# Mutating a nanobody against a Bacillus atrophaeus lactamase

The target is a lactamase from Bacillus atrophaeus, possibly a single domain of the full protein. The binder, a 113-residue nanobody, sits against a site made of helices and neighbouring loops.

Target sequence: MTAKLAKEYGYPSPNPTLDVKPVMKVGNTVIEAFYPGEGHSSDNITVWLPQYNLLFGGCFIKSLDAKDLGNLSDANVEQWDESVKKVIEKYPDVKTVVPGHGNWGDESLIFHTIDLIKQHTHKKS

Starting nanobody: DVQLQASGGGSVQAGGSLRLSCVASQNIVSDYILGWYRQVPGSQRERVALISQYVPSYAGSVEGRFTISRDNAKNSIYLQMNNLKPEDSAVYYCRARGNTQYWGQGTQVTVSS

Structure prediction before any mutation:
Amino acid sequence: MTAKLAKEYGYPSPNPTLDVKPVMKVGNTVIEAFYPGEGHSSDNITVWLPQYNLLFGGCFIKSLDAKDLGNLSDANVEQWDESVKKVIEKYPDVKTVVPGHGNWGDESLIFHTIDLIKQHTHKKS
Amino acid sequence: DVQLQASGGGSVQAGGSLRLSCVASQNIVSDYILGWYRQVPGSQRERVALISQYVPSYAGSVEGRFTISRDNAKNSIYLQMNNLKPEDSAVYYCRARGNTQYWGQGTQVTVSS
Repeated sequence: MTAKLAKEYGYPSPNPTLDVKPVMKVGNTVIEAFYPGEGHSSDNITVWLPQYNLLFGGCFIKSLDAKDLGNLSDANVEQWDESVKKVIEKYPDVKTVVPGHGNWGDESLIFHTIDLIKQHTHKKS
Repeated sequence: DVQLQASGGGSVQAGGSLRLSCVASQNIVSDYILGWYRQVPGSQRERVALISQYVPSYAGSVEGRFTISRDNAKNSIYLQMNNLKPEDSAVYYCRARGNTQYWGQGTQVTVSS
């Protein structure tokens, strides 16, 4: 995923030895895209605004009132919880989380998403 | 209308340990994301530790020193605080987050150097 983002932002090849990150500036606003791994889809990304400690999670992150994972046709439920854990590891100071659907909130949405994934896999086991 | 009652605070010298407890008035431990937050006067309340049904998480400043745990049978969560530092001094609040949220009244932790 990071390699794909590097290509999209004008870096034609991935190089793990280069300190190149998919970071953009729009005016005074810093925007960071991050691919945490497969989850809601094989290519889901998050968007981080470090100036606001704000994470846009898309459908990869569920709201607190969500009771299930929703549409799983493109999902990798077996990897999704590990992918979500990488988000909190990368952004431990997150204050605001915007899900794909439903109400925004705080870091609790990230842990709720992990719980929903584990609940789903326990039912299917 | 869940009520949370935090306890276990007190005064301790640096390097010491304390164990905080939070008891819920109803069975919420298995259904909620539970946590400890702390606040020094004049600052924002900050996350210390969270525990969901399956995973704990810690603020970087306390990782390796603090352990959150839950006891569903007692409707309780705990925060074991080891190797305490003066900068850990704060009022500690427990929180239960589901569709709504509930806060405990807080318990004071004071760490002297």

Numbering is sequential along each chain and follows no antibody scheme. The target's helices contribute Lys85, Ile88 and a stretch from Glu107 to His122, while its loops supply Leu64, Asp65, Pro92, Lys95 and Asp106.

All structures and effects on binding are computational predictions, not measurements. Each round mutates the working design, the best nanobody so far, and is compared with it.

## Round 1: Gln53→Glu

Gln53, in CDR2, hydrogen-bonds through its backbone to target Asp115. The prediction is that Gln53→Glu greatly weakens binding. The variant cannot be placed reliably, and is dropped. A backbone bond needs no particular side chain, so the likelier problem is a new negative charge near Asp115.

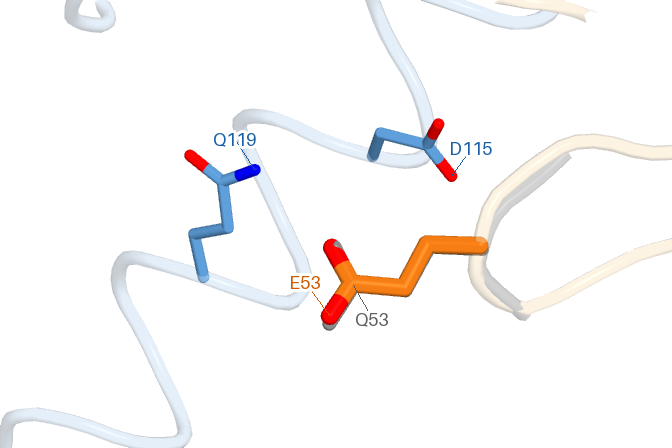
Gln53→Glu beside target Asp115 and Gln119, with the old side chain gray, the new one orange and target residues blue. The close-ups each come from a single predicted structure, whose polar contacts are dashed; the text goes by what most predictions agree on, which may be fewer bonds.

## Round 2: Leu50→Phe

Leu50, in CDR2, rests against target Glu107 and Phe111. The computed call for Leu50→Phe is that binding is down. No dependable binding mode emerges, and leucine stays. A rigid ring may fit this space less well than a branched aliphatic chain.

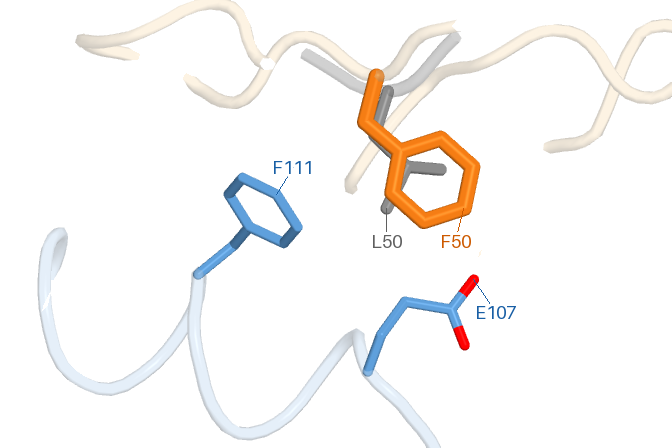
Leu50→Phe with target Glu107 and Phe111.

## Round 3: Ser52→Leu and Tyr54→Pro

In CDR2, Ser52 hydrogen-bonds to target Asp115, and Tyr54 lies against target Asp115, Lys118 and His122. With both mutations installed, the binder is predicted to be far inferior. Its position is uncertain, and the pair is discarded. Leucine lacks serine's hydroxyl, while proline removes a ring and constrains the backbone; either could be responsible.

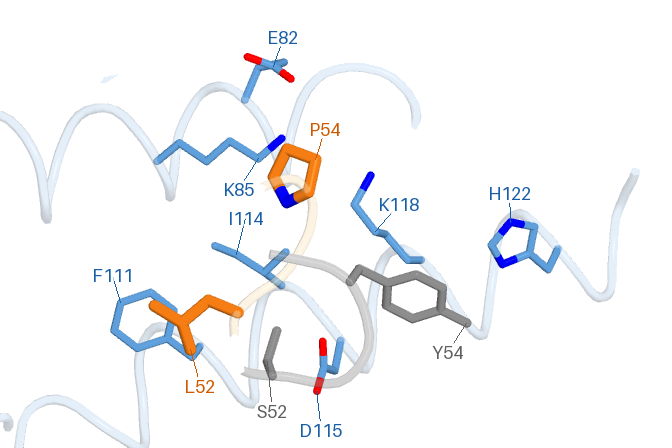
Ser52→Leu and Tyr54→Pro laid onto the earlier design's pose, near target Phe111, Asp115, Lys118 and His122.

## Round 4: Val55→Thr and Asn99→Tyr

Val55, in CDR2, contacts target Phe111 and Ile114, while Asn99, in CDR3, grazes target Leu64, Asp65 and Lys67. Against the target, this variant is predicted to perform far worse than the working design. It has no well-defined placement and is set aside. Threonine's hydroxyl may suit the hydrophobic surface poorly, though the bulky tyrosine could also contribute.

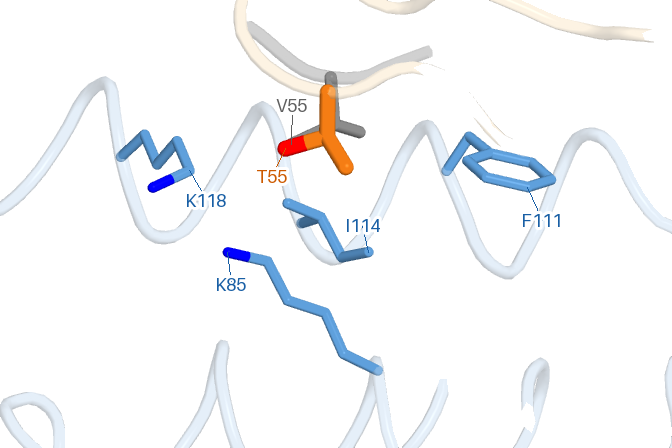
Val55→Thr near target Phe111 and Ile114.

## Round 5: Ser52→Asp and Arg97→Asp

Ser52 bonds to target Asp115, and Arg97, in CDR3, leans on target Leu64. The expectation is that these mutations sharply weaken binding. The modelled arrangement is unreliable, and neither is kept. Both add negative charge facing a site that already carries Asp106, Glu107 and Asp115, so repulsion is plausible.

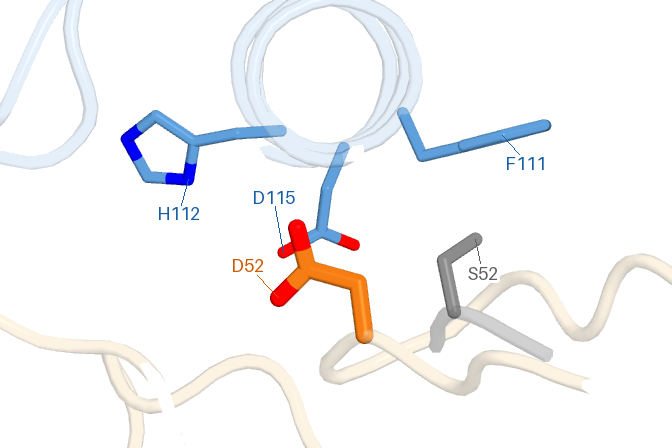
Ser52→Asp near target Phe111, His112 and Asp115.

## Round 6: Val55→Phe and Gly98→Arg

Val55 meets target Phe111 and Ile114, and Gly98, in CDR3, only brushes target Leu64. For this pair, predicted binding is up, and the variant becomes the working design.

Phe55 keeps valine's partners and also reaches target Lys85, while Arg98 remains peripheral. Elsewhere, binder Asn99 gains a hydrogen bond to target Asp65, and binder Tyr54 loses contact with target His122. The ring may cover the hydrophobic patch more fully, and arginine may complement the acidic surface, but their effects are not separated.

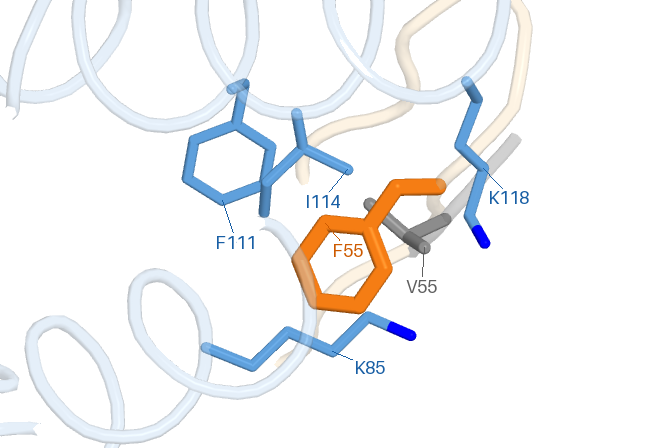
Val55→Phe with target Lys85, Phe111 and Ile114.

## Round 7: Ile33→Gln and Phe55→Thr

Ile33, in CDR1, sits against target Ser108 and Phe111, and Phe55 covers target Lys85, Phe111 and Ile114. Carrying these mutations, the nanobody is expected to be a much poorer binder. It finds no trustworthy orientation and is dropped. Both changes put polar groups beside Phe111, probably eroding hydrophobic packing.

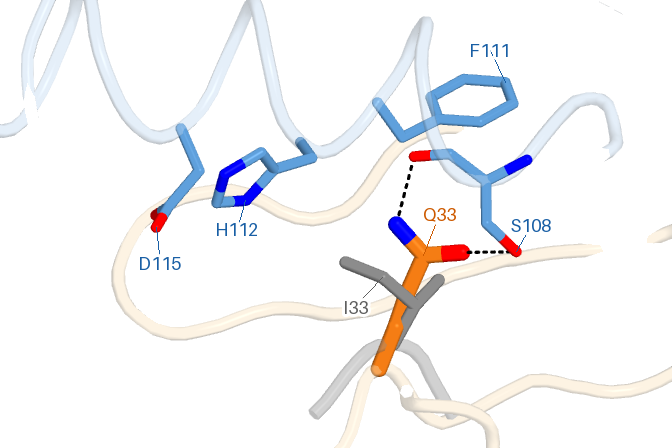
Ile33→Gln near target Ser108, Phe111 and His112.

## Round 8: Ser57→Gly

Ser57, in CDR2, lies against target Phe111. The Ser57→Gly variant is predicted to outperform the working design, and replaces it. Glycine makes only a glancing contact with Phe111, and the hydrogen bond from binder Gln44 to target Lys95 disappears. These contacts do not explain the gain.

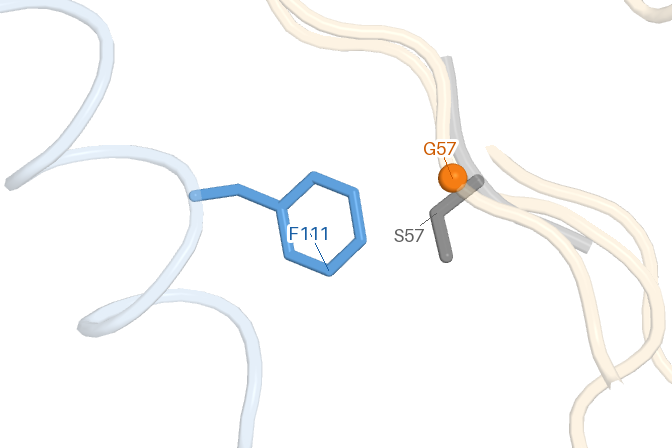
Ser57→Gly beside target Phe111.

## Round 9: Tyr54→Phe and Pro56→Ala

Tyr54 now lies along target Asp115, Lys118 and Gln119, with a backbone hydrogen bond to Asp115. Pro56, also in CDR2, skims target Phe111. The prediction is that these mutations strengthen binding, and both are carried forward. Phe54 and Ala56 make the same contacts as before, leaving the cause unclear. The tyrosine hydroxyl appears dispensable, and removing proline may relax the loop.

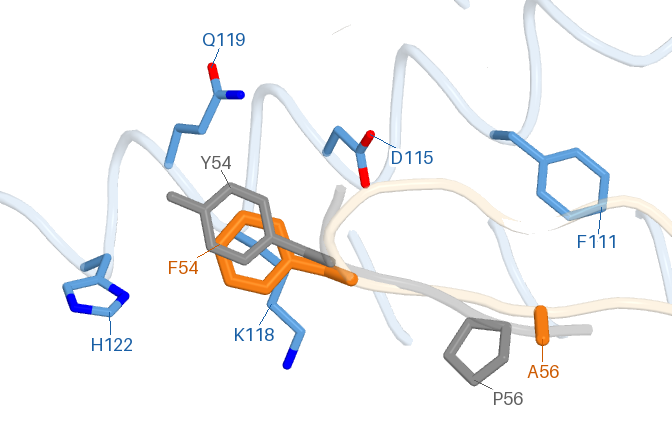
Tyr54→Phe and Pro56→Ala near target Phe111, Asp115, Lys118 and Gln119.

## Round 10: Gly57→Asn and Asn99→Val

Gly57 has slight contact with target Phe111, as Asn99 now does with target Leu64 and Asp65. The computed call for this pair is that binding is up, making it the working design.

Asn57 fits against target Ile88 and Phe111, and Val99 settles against Asp65, although binder Arg47 loses a salt bridge to target Glu107. Closer packing at either mutated position may outweigh that loss.

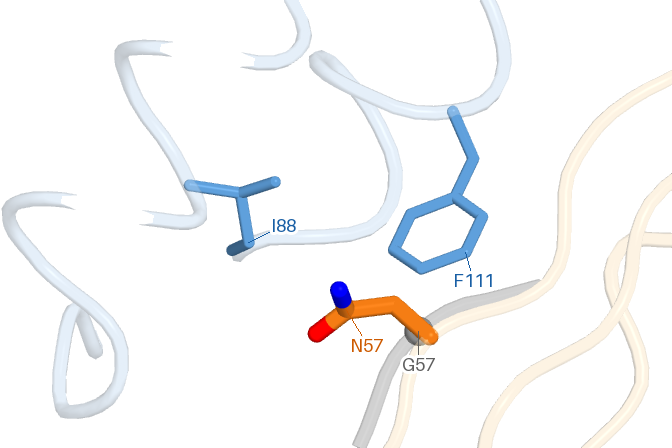
Gly57→Asn with target Ile88 and Phe111.

## Round 11: Leu50→Phe

Leu50 still contacts target Glu107 and Phe111. With Leu50→Phe installed in this background, the binder is predicted to be far inferior, so leucine stays. Phe50 touches the same residues, and the contacts alone do not account for the drop. Together with round 2, the result suggests that the ring's size or shape is a poor match.

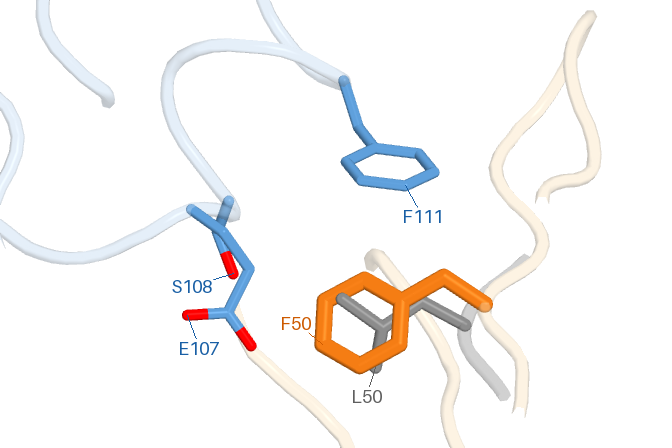
Leu50→Phe near target Glu107, Ser108 and Phe111.

## Round 12: Arg95→His and Val99→Ala

Arg95, in CDR3, forms a salt bridge with target Asp106 and a hydrogen bond with target Ser108. Val99 rests on target Asp65. This variant is predicted to perform far worse than the working design, and is discarded.

Neither new residue holds a consistent contact. Binder Asn57 also loses target Ile88, though binder Arg47 regains its salt bridge to target Glu107. Histidine, shorter and mostly neutral, probably cannot replace arginine, and alanine may be too small to reach Asp65.

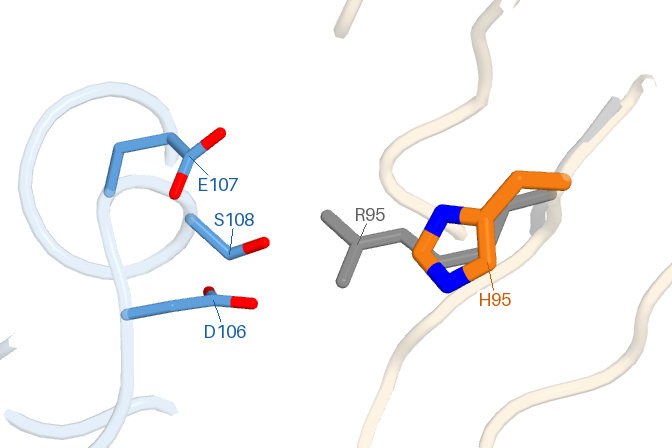
Arg95→His near target Asp106, Glu107 and Ser108.

## Round 13: Ser52→Asp and Arg98→Gln

Ser52 touches target Phe111 and bonds to target Asp115, while Arg98 grazes target Leu64. The expectation is that these mutations greatly weaken binding. The complex is poorly defined, and neither is retained. As in round 5, aspartate probably faces the like charge of Asp115, although losing arginine's positive charge may also matter.

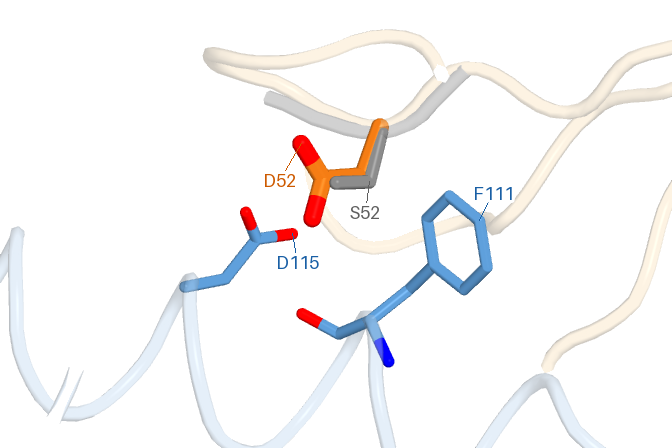
Ser52→Asp laid onto the earlier design's pose, beside target Phe111 and Asp115.

## Round 14: Asn57→Ile and Arg95→Tyr

Asn57 contacts target Ile88 and Phe111, and Arg95 engages target Asp106 and Ser108. For this pair, predicted binding is sharply down. No credible placement results, and the working design stands. Uncharged tyrosine cannot form the salt bridge, which could explain the loss, so isoleucine's own effect remains unknown.

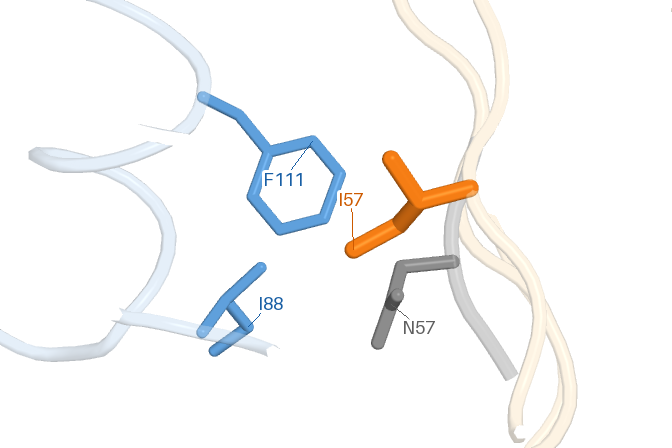
Asn57→Ile beside target Ile88 and Phe111.

## Round 15: Phe55→Tyr

Phe55 now spans target Lys85, Ile88, Phe111 and Ile114. With Phe55→Tyr installed, the binder is predicted to be about equivalent, and phenylalanine is retained. Tyr55 keeps the same partners, while binder Arg95 adds a salt bridge to target Glu107. The ring seems to be what matters, with the hydroxyl tolerated but offering no clear benefit.

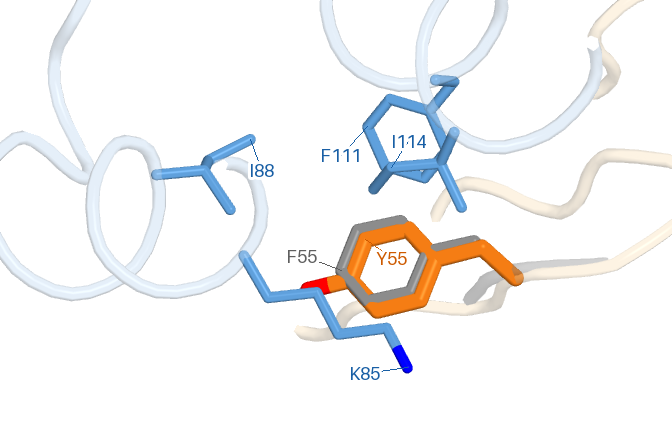
Phe55→Tyr with target Lys85, Ile88, Phe111 and Ile114.

## Round 16: Phe55→Ile and Arg95→Ser

Phe55 covers the patch around target Phe111, and Arg95 bonds to target Asp106 and Ser108. Against the target, this variant is predicted to fare far worse than the working design. It cannot be positioned with certainty and is dropped. An aromatic ring and a salt bridge are removed together, and either loss could be decisive.

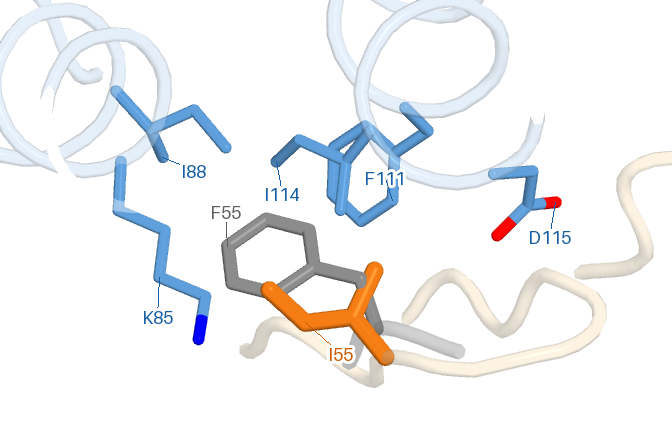
Phe55→Ile near target Lys85, Ile88, Phe111 and Ile114.

## Round 17: Arg95→Lys and Arg97→His

Both arginines now form salt bridges with target Asp106. Arg95 also bonds to target Ser108, and Arg97 leans on target Leu64. The prediction is that these mutations greatly weaken binding, so both arginines stay.

Lys95 of the binder keeps its salt bridge but loses Ser108. His97 contacts Leu64 and hydrogen-bonds to Ser108 but no longer pairs with Asp106, and binder Val99 loses target Asp65. A lone lysine apparently falls short of the paired arginines, whose broad charged ends can donate several hydrogen bonds.

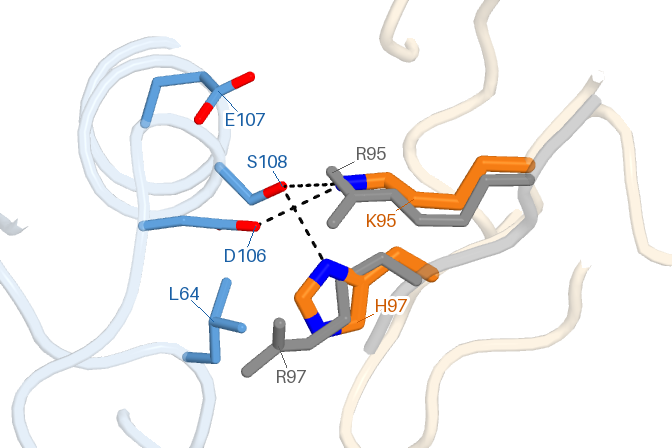
Arg95→Lys and Arg97→His with target Leu64, Asp106, Glu107 and Ser108.

## Round 18: Leu50→Asn and Phe54→Glu

Leu50 meets target Glu107 and Phe111. Phe54 lies along target Asp115, Lys118, Gln119 and His122, with a backbone bond to Asp115. The computed call for this pair is that binding is down, and it is not adopted.

Asn50 keeps leucine's partners. Glu54 retains Asp115 and Lys118 but loses Gln119 and His122, and binder Gln53 loses its hydrogen bond to Gln119. Binder Gln44 gains a hydrogen bond to target Lys95, and binder Arg95 a salt bridge to target Glu107. These gains apparently do not offset replacing hydrophobic side chains with polar ones.

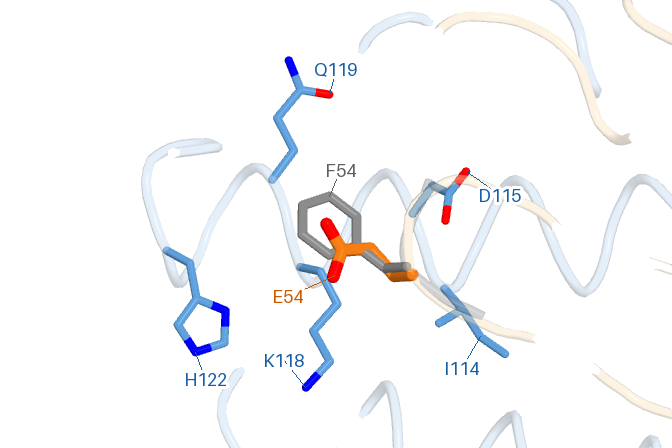
Phe54→Glu near target Asp115, Lys118, Gln119 and His122.

## The final design

The best design overall comes from round 10. It carries Tyr54→Phe, Val55→Phe, Pro56→Ala, Ser57→Asn, Gly98→Arg and Asn99→Val. It is predicted to bind far better than the starting nanobody, and its interface is modelled with confidence.

Final nanobody: DVQLQASGGGSVQAGGSLRLSCVASQNIVSDYILGWYRQVPGSQRERVALISQFFANYAGSVEGRFTISRDNAKNSIYLQMNNLKPEDSAVYYCRARRVTQYWGQGTQVTVSS

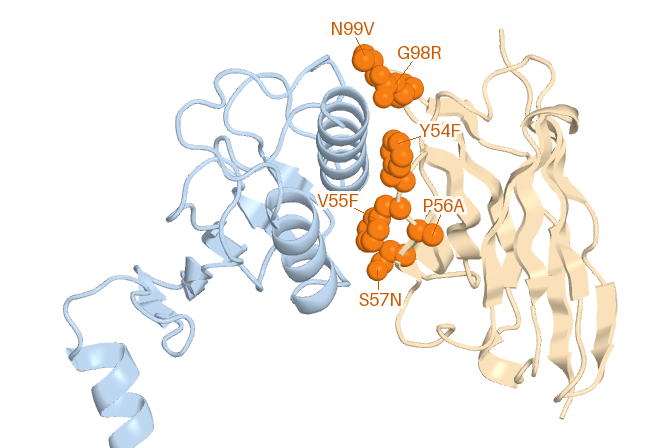
The final complex, with the target pale blue, the binder pale orange and side chains that differ from the start as orange spheres.

## What this target wants from a binder

The predictions favor close packing around target Phe111, Ile88 and Ile114. On the binder, this means keeping Ile33 and Leu50 and placing phenylalanine or tyrosine at 55. Asparagine at 57 also reaches this patch, though glycine's advantage over serine shows that contact there is not essential.

Near target Asp115, the favored binder residues are a small hydrogen-bonding serine at 52, a neutral glutamine at 53 and a ring at 54 that extends toward target His122. At target Asp106, the predictions favor binder Arg95 and Arg97. Framework Tyr37 and Arg47 also contact target Glu107 but are never mutated.

The clearest things to avoid are glutamate at 53 and phenylalanine at 50, each predicted to weaken binding on its own. Paired mutations also argue, less directly, against aspartate at 52, threonine at 55 and any of the tested replacements for Arg95.